# Editing a helical minibinder against FliW

The starting design is a 79-residue minibinder that lays its first helix across strands and loops of its target, the flagellar assembly factor FliW from Micrococcales. Every structure and outcome here comes from computation, not from experiment.

Target sequence: MSTLVFEQPMPGLDPHTVYELDAVDGADGVFSLRPSDAPDVRLFVLEAAVYAPEYAPEVERASAEVGLGPGDSPRLLVVATPGESGTSVNLAAPVVVNESEGRAVQAILEGWDLRAPLP

Starting design: MSEEDEEIREETLIHISIMKAHGLREFMRRAMFIKDEDELDRRIEEFMSRFFKGLSPRLFREVKAEMRRRIEELRRAAQ

The two are predicted to dock like this:
Amino acid sequence: MSTLVFEQPMPGLDPHTVYELDAVDGADGVFSLRPSDAPDVRLFVLEAAVYAPEYAPEVERASAEVGLGPGDSPRLLVVATPGESGTSVNLAAPVVVNESEGRAVQAILEGWDLRAPLP
Amino acid sequence: MSEEDEEIREETLIHISIMKAHGLREFMRRAMFIKDEDELDRRIEEFMSRFFKGLSPRLFREVKAEMRRRIEELRRAAQ
Repeated sequence: MSTLVFEQPMPGLDPHTVYELDAVDGADGVFSLRPSDAPDVRLFVLEAAVYAPEYAPEVERASAEVGLGPGDSPRLLVVATPGESGTSVNLAAPVVVNESEGRAVQAILEGWDLRAPLP
Repeated sequence: MSEEDEEIREETLIHISIMKAHGLREFMRRAMFIKDEDELDRRIEEFMSRFFKGLSPRLFREVKAEMRRRIEELRRAAQ
């Protein structure tokens, strides 16, 4: 379990900024993300480096917002929506994480798929 | 369905999706022809163990049950 503090609430999730990130049993790179003060609210997120290794969005502004410099690599998490016919991932709104400080922000990107099928 | 049951269902579907990225469809097409139920169980558990370590006993049972359910759907569709 780790804690992520978002620079501002994610769209649609006001006022939550403090989240607990918990690994899903046995599934490397799969996590639940819950507000610390509202644990009945839950998102699933995937480590992009594991599940979308060629995903290389331009996130320099978001990286700077969480305290990363030009030579630093952010941790990227993407929101996953499980469904009976398959899981989709939101590549248009990655969660950009400064892992060493536990700071996060959700970037909003143009030109990326909001509901990509999990590769 | 309880909140815990909904959470388990969603985790089950995530695990199924991970296996799909690593050849689950081909596995299931071959597995649908296995008639010995004990052999089918062994093959499913072998496939799951390639990707998952340390699943809770409840989640393990639910993922396995979902794989078996999907194999049965393939068997019926082939009739």

Along that helix, binder E7 and E10 form salt bridges with target R42, while E11, L13, I14 and I18 lie against a surface that includes target V24, V30, F44, Y51 and P82. A binder loop carrying F52, L55 and S56 meets the target loop at D25 and G26.

Each design is compared with the parent sequence, meaning the best one so far.

## Design 1: I14→V/K53→L

Problem: Binder I14 rests on target V30 and P82, while K53, in the binder loop, grazes target G26. What happens with valine and leucine in their places?

Solution: The design ranks far lower and is dropped. It has no reliable bound pose, so contacts cannot show which edit is responsible.

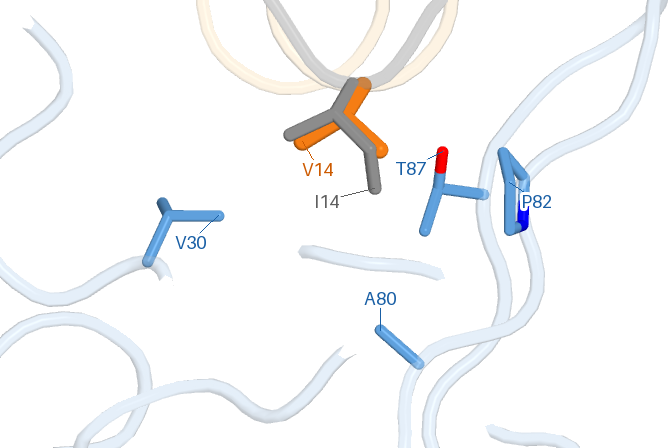
I14→V, overlaid on the parent's pose, with the old side chain gray, the new one orange, and target V30, A80, P82 and T87 blue. These views use one predicted model apiece and draw its polar contacts as dashes; the description keeps to bonds found in a majority of the models.

## Design 2: I14→V

Problem: How does the same trim against target V30 and P82 fare with binder K53 left alone?

Solution: It ranks lower, again without a dependable pose. Isoleucine's extra carbon probably helps fill this hydrophobic patch, and the steeper fall in design 1 suggests that K53→L adds its own cost there.

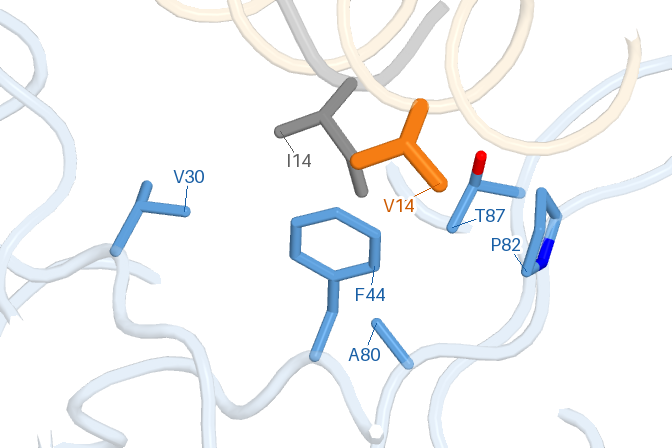
I14→V near target V30, F44 and P82.

## Design 3: E11→L

Problem: Binder E11, on the first helix, lies against target V24 and F44. What does leucine do here?

Solution: The edit is predicted to be strongly beneficial, and this becomes the parent sequence. Leucine touches the same residues, probably suiting them because it spares a carboxylate from giving up water against a nonpolar surface. Elsewhere, binder K20 and K53 gain hydrogen bonds to the target backbone, while H15 loses its own.

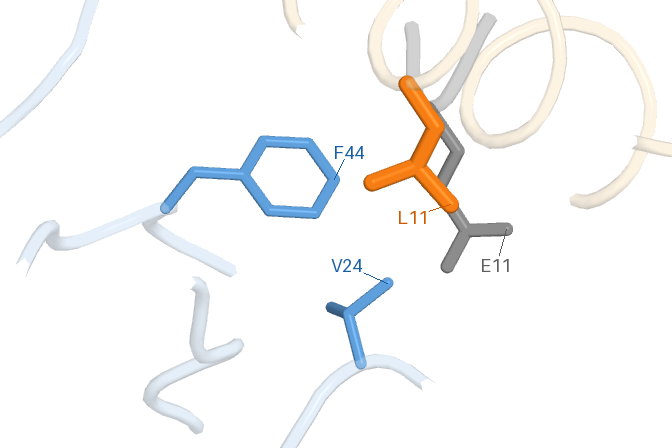
E11→L beside target V24 and F44.

## Design 4: E7→W

Problem: A helical turn earlier, binder E7 makes salt bridges with target R34 and R42. How does a large aromatic ring compare?

Solution: Tryptophan ranks lower. It lies against target S32, R42 and F44, but that packing apparently cannot repay the lost charge pairing.

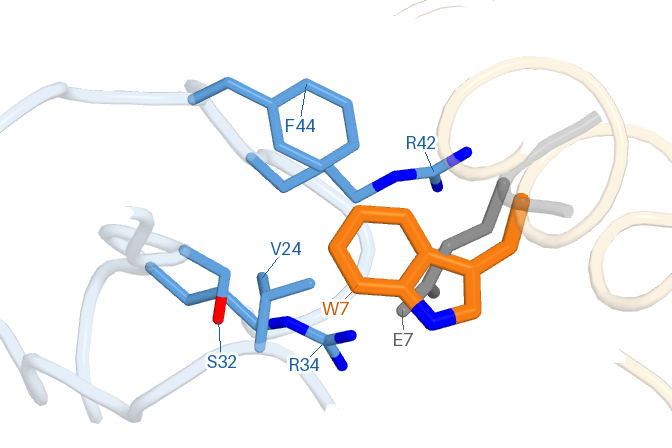
E7→W among target S32, R34, R42 and F44.

## Design 5: L13→Q

Problem: Binder L13 covers target P82, G83 and E84. What follows when it becomes a polar glutamine?

Solution: The change is predicted to be deleterious. Glutamine only skims that stretch, and binder R9 loses its salt bridge to target E84. A branched hydrocarbon likely fits the proline and neighboring backbone more snugly.

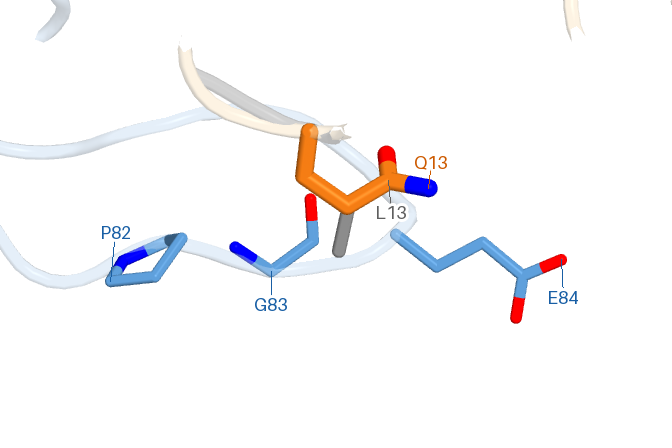
L13→Q beside target P82, G83 and E84.

## Design 6: E7→T/L11→M

Problem: Binder E7 pairs with target R34 and R42, and L11 sits on target V24 and F44. What do threonine and methionine change?

Solution: Together they are predicted to be roughly neutral, so the parent sequence stays. T7 trades the salt bridges for a hydrogen bond to target R42, and M11 keeps leucine's partners. Both may be adequate substitutes, or their effects may cancel.

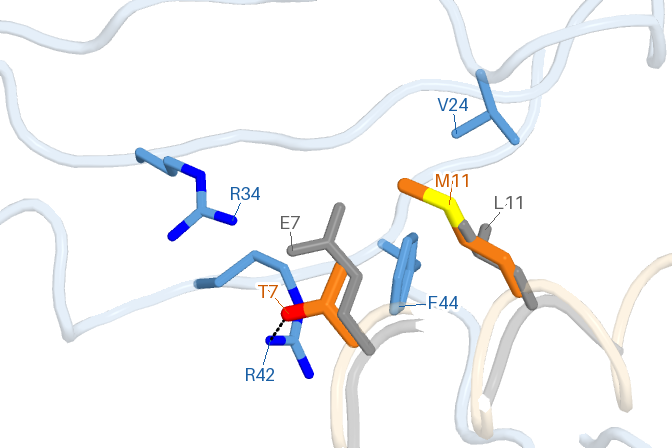
E7→T/L11→M with target V24, R34, R42 and F44.

## Design 7: L11→E/A21→K

Problem: Binder L11 contacts target V24 and F44, while A21, farther along the helix, brushes target P119. What if both become charged?

Solution: This design ranks lower. K21 lies against target P119 and hydrogen-bonds to its backbone, but E11 returns a charge to the nonpolar patch. Design 3 points to the glutamate as the likely cost, while lysine's own effect is not isolated.

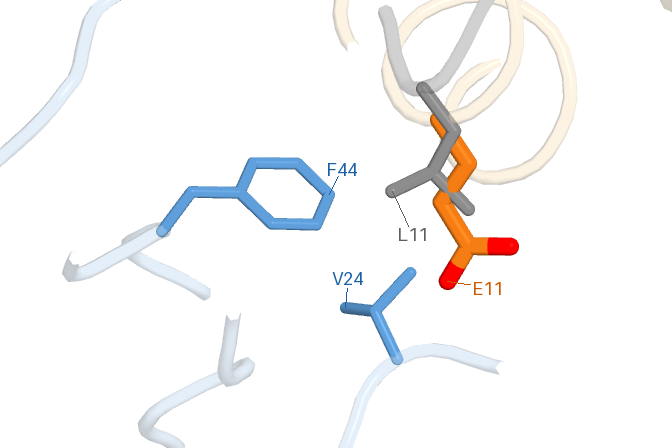
L11→E beside target V24 and F44.

## Design 8: A21→G

Problem: Binder A21 makes only glancing contact with target P119. Does removing its methyl group matter?

Solution: Glycine ranks higher and joins the parent sequence. It still hardly reaches target P119, though binder H15 regains its hydrogen bond to the backbone of target D25. The helix may settle differently, but the local contacts do not explain the gain.

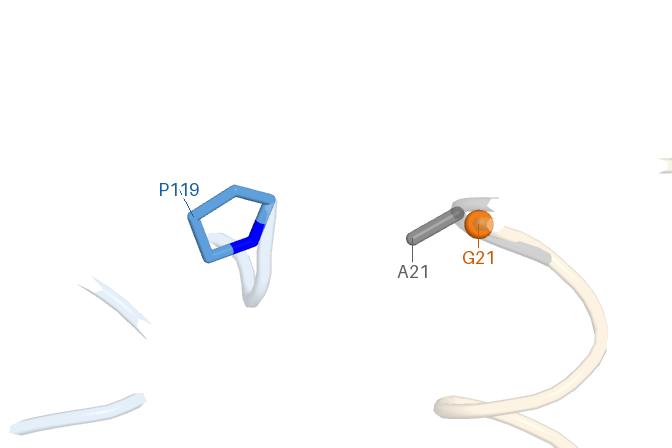
A21→G near target P119.

## Design 9: E3→R

Problem: Binder E3, near the start of the helix, sits close to the similarly negative target D40. What comes of reversing its charge?

Solution: The reversal is predicted to be deleterious. R3 forms a salt bridge with target D40 and a hydrogen bond to its backbone, while binder E7 loses its packing against target R42. Arginine may disturb that neighboring network, though the contacts leave the cause uncertain.

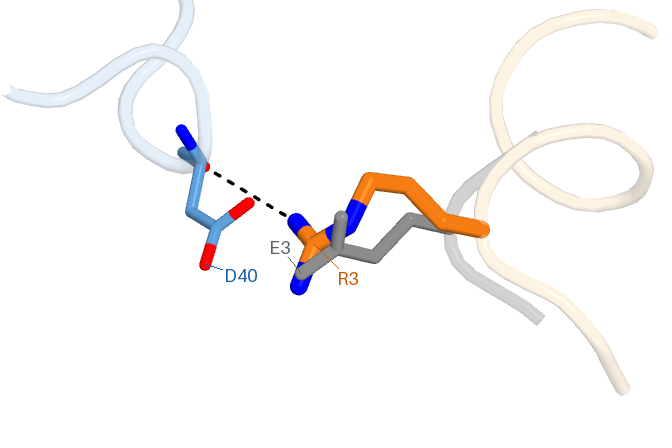
E3→R beside target D40.

## Design 10: S17→H/F51→E

Problem: Binder S17 hydrogen-bonds to both the backbone and side chain of target T87, and F51, on the binder's third helix, grazes target G26. How do histidine and glutamate fare?

Solution: The pair ranks lower. H17 keeps the hydrogen bonds and adds packing against target G86 and T87, E51 remains peripheral, and binder L55 slips off target G26. Either histidine's bulk or a disturbed binder loop could be responsible.

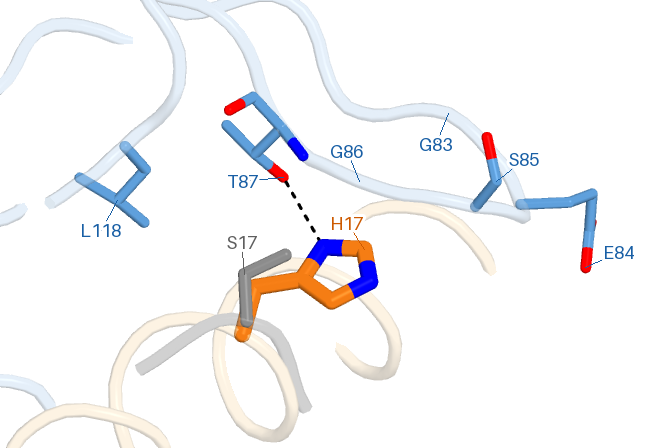
S17→H near target G86, T87 and L118.

## Design 11: E10→Q

Problem: Binder E10 forms a salt bridge with target R42 while lying across target F44 and P82. What happens with a similar shape but no charge?

Solution: Glutamine ranks lower. It keeps the packing and hydrogen-bonds to target R42, which suggests that the negative charge itself is valuable.

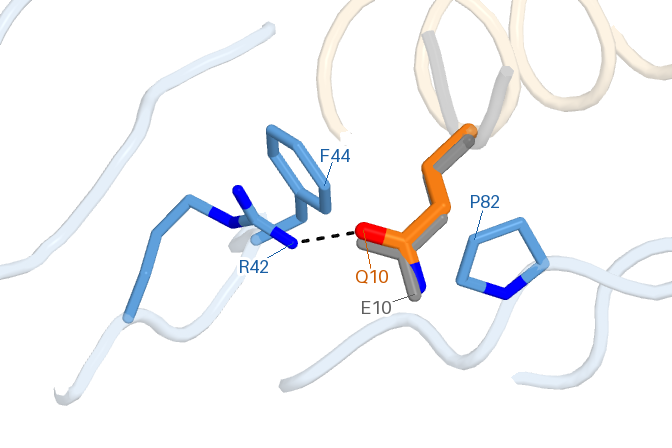
E10→Q with target R42, F44 and P82.

## Design 12: E3→H/I14→T

Problem: Binder E3 is near target D40, and I14 now rests on target F44 and P82. What is the effect of histidine and threonine here?

Solution: The combination is predicted to be strongly deleterious, and no trustworthy pose emerges. The edits cannot be separated, but a smaller, more polar residue at position 14 is a plausible cause, given design 2.

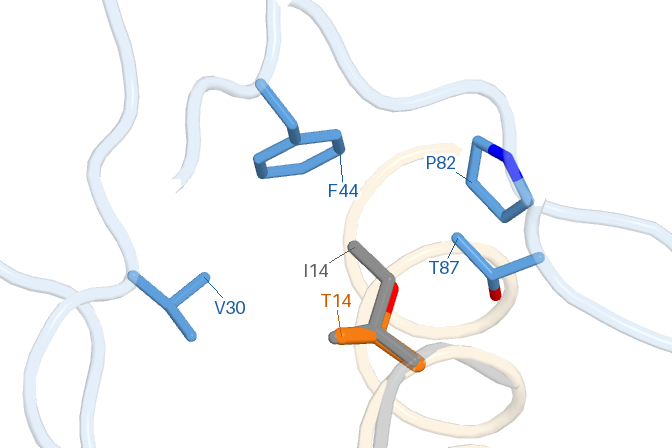
I14→T, overlaid on the parent's pose, near target V30, F44 and P82.

## Design 13: F52→W/S56→N

Problem: In the binder loop, F52 leans on target G26 and A27, and the backbone of S56 hydrogen-bonds to target D25. What do larger side chains do?

Solution: The design ranks about level with the parent sequence and is not kept. W52 retains contact with target G26, and N56 keeps the hydrogen bond while adding packing against target D25. Binder L55 loses target G26, so gains and losses may balance.

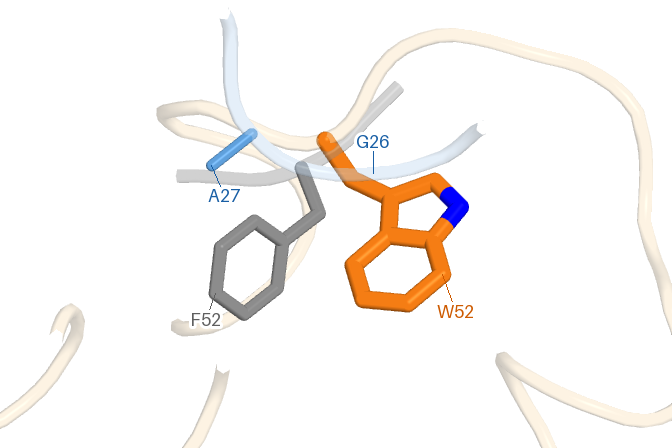
F52→W beside target G26 and A27.

## Design 14: E10→W

Problem: Binder E10 touches both the charged target R42 and the nonpolar F44 and P82. How does tryptophan suit this mixed site?

Solution: It ranks far lower. W10 still meets target F44 and P82 but makes no polar bond to R42. Glutamate, glutamine and tryptophan thus seem to rank by how well they engage that arginine, although bulk may also count.

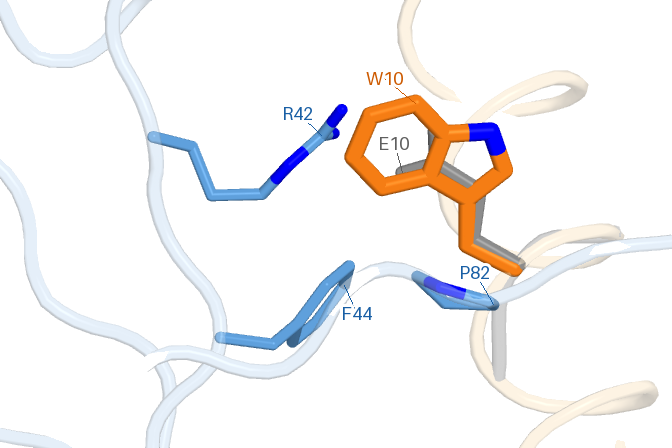
E10→W with target R42, F44 and P82.

## Design 15: F52→S

Problem: The ring of binder F52 lies over target G26 and A27. What if a small serine takes its place?

Solution: The edit is predicted to be highly deleterious. Serine scarcely reaches target G26, and other contacts are unchanged. Since tryptophan is tolerated in design 13, this site probably needs a large side chain to cover the target loop or brace the binder's own.

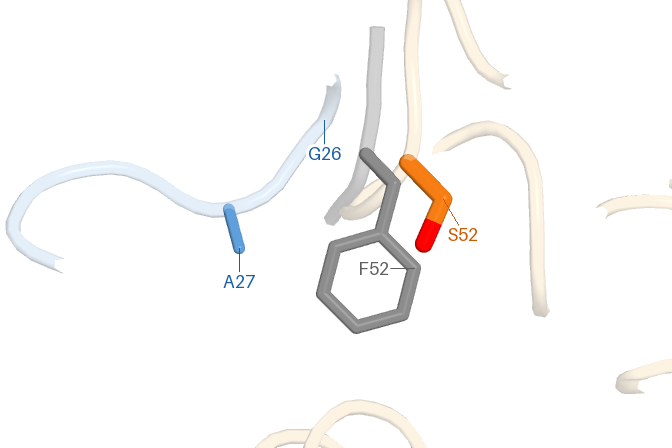
F52→S beside target G26 and A27.

## Design 16: E6→R/H15→L

Problem: Binder E6 has no lasting target contact, while H15 touches target A27 and hydrogen-bonds to the backbone of target D25. Where do arginine and leucine leave the design?

Solution: It ranks far higher and becomes the parent sequence. L15 keeps target A27 without the hydrogen bond, and R6 only brushes target R42, whose salbridge with binder E7 gives way to one with E3. Leucine may suit the nonpolar contact and stabilize the helix, or arginine may usefully rearrange nearby charges. Neither edit is tested alone.

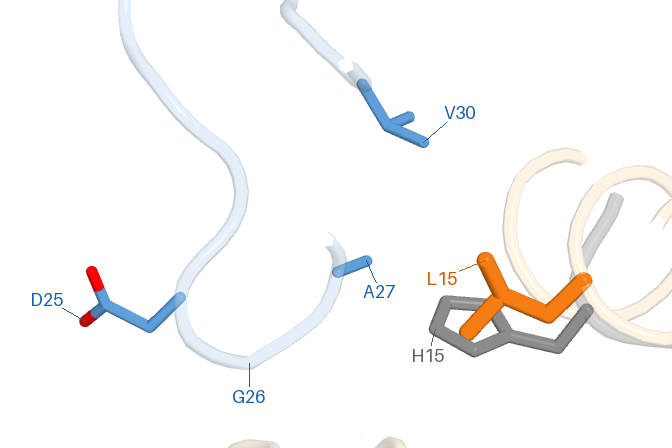
H15→L near target D25, G26, A27 and V30.

## The final design: E6→R/E11→L/H15→L/A21→G

Design 16 is the best overall, ranking far higher than the start with a confidently predicted interface.

Final sequence: MSEEDREIRELTLILISIMKGHGLREFMRRAMFIKDEDELDRRIEEFMSRFFKGLSPRLFREVKAEMRRRIEELRRAAQ

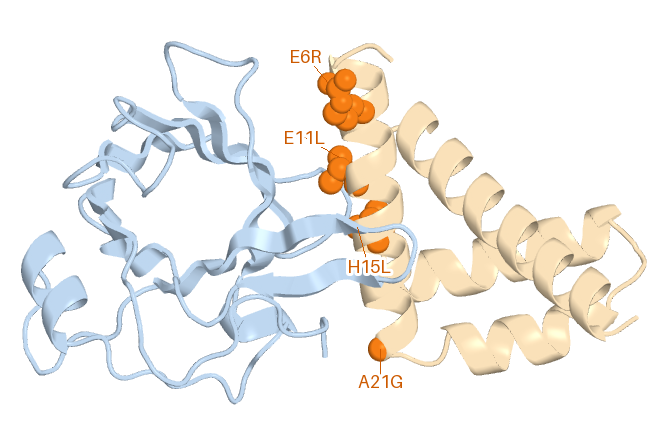
The final complex, with the target pale blue, the binder pale orange, and side chains that differ from the start as orange spheres.

## What FliW wants from a binder

The predictions favor a helix with a hydrophobic middle: leucine at binder position 11 against target V24 and F44, leucine at 13 along target P82 to E84, and isoleucine at 14 on target F44 and P82. They also favor glycine at 21, and leucine at 15 together with arginine at 6.

Polar contacts flank this core. Binder position 10 does best as glutamate facing target R42, E7 pairs with target R34, and S17 hydrogen-bonds to target T87. In the binder loop, position 52 appears to need an aromatic ring beside target G26 and A27.

The predictions argue against shrinking binder I14 or F52, putting glutamate at 11 or glutamine at 13, and trading the acids at 7 or 10 for tryptophan. An added salt bridge is no guarantee either, as E3→R shows. The clearest predicted gain from a single edit comes from matching an existing contact to the chemistry of the surface beneath it.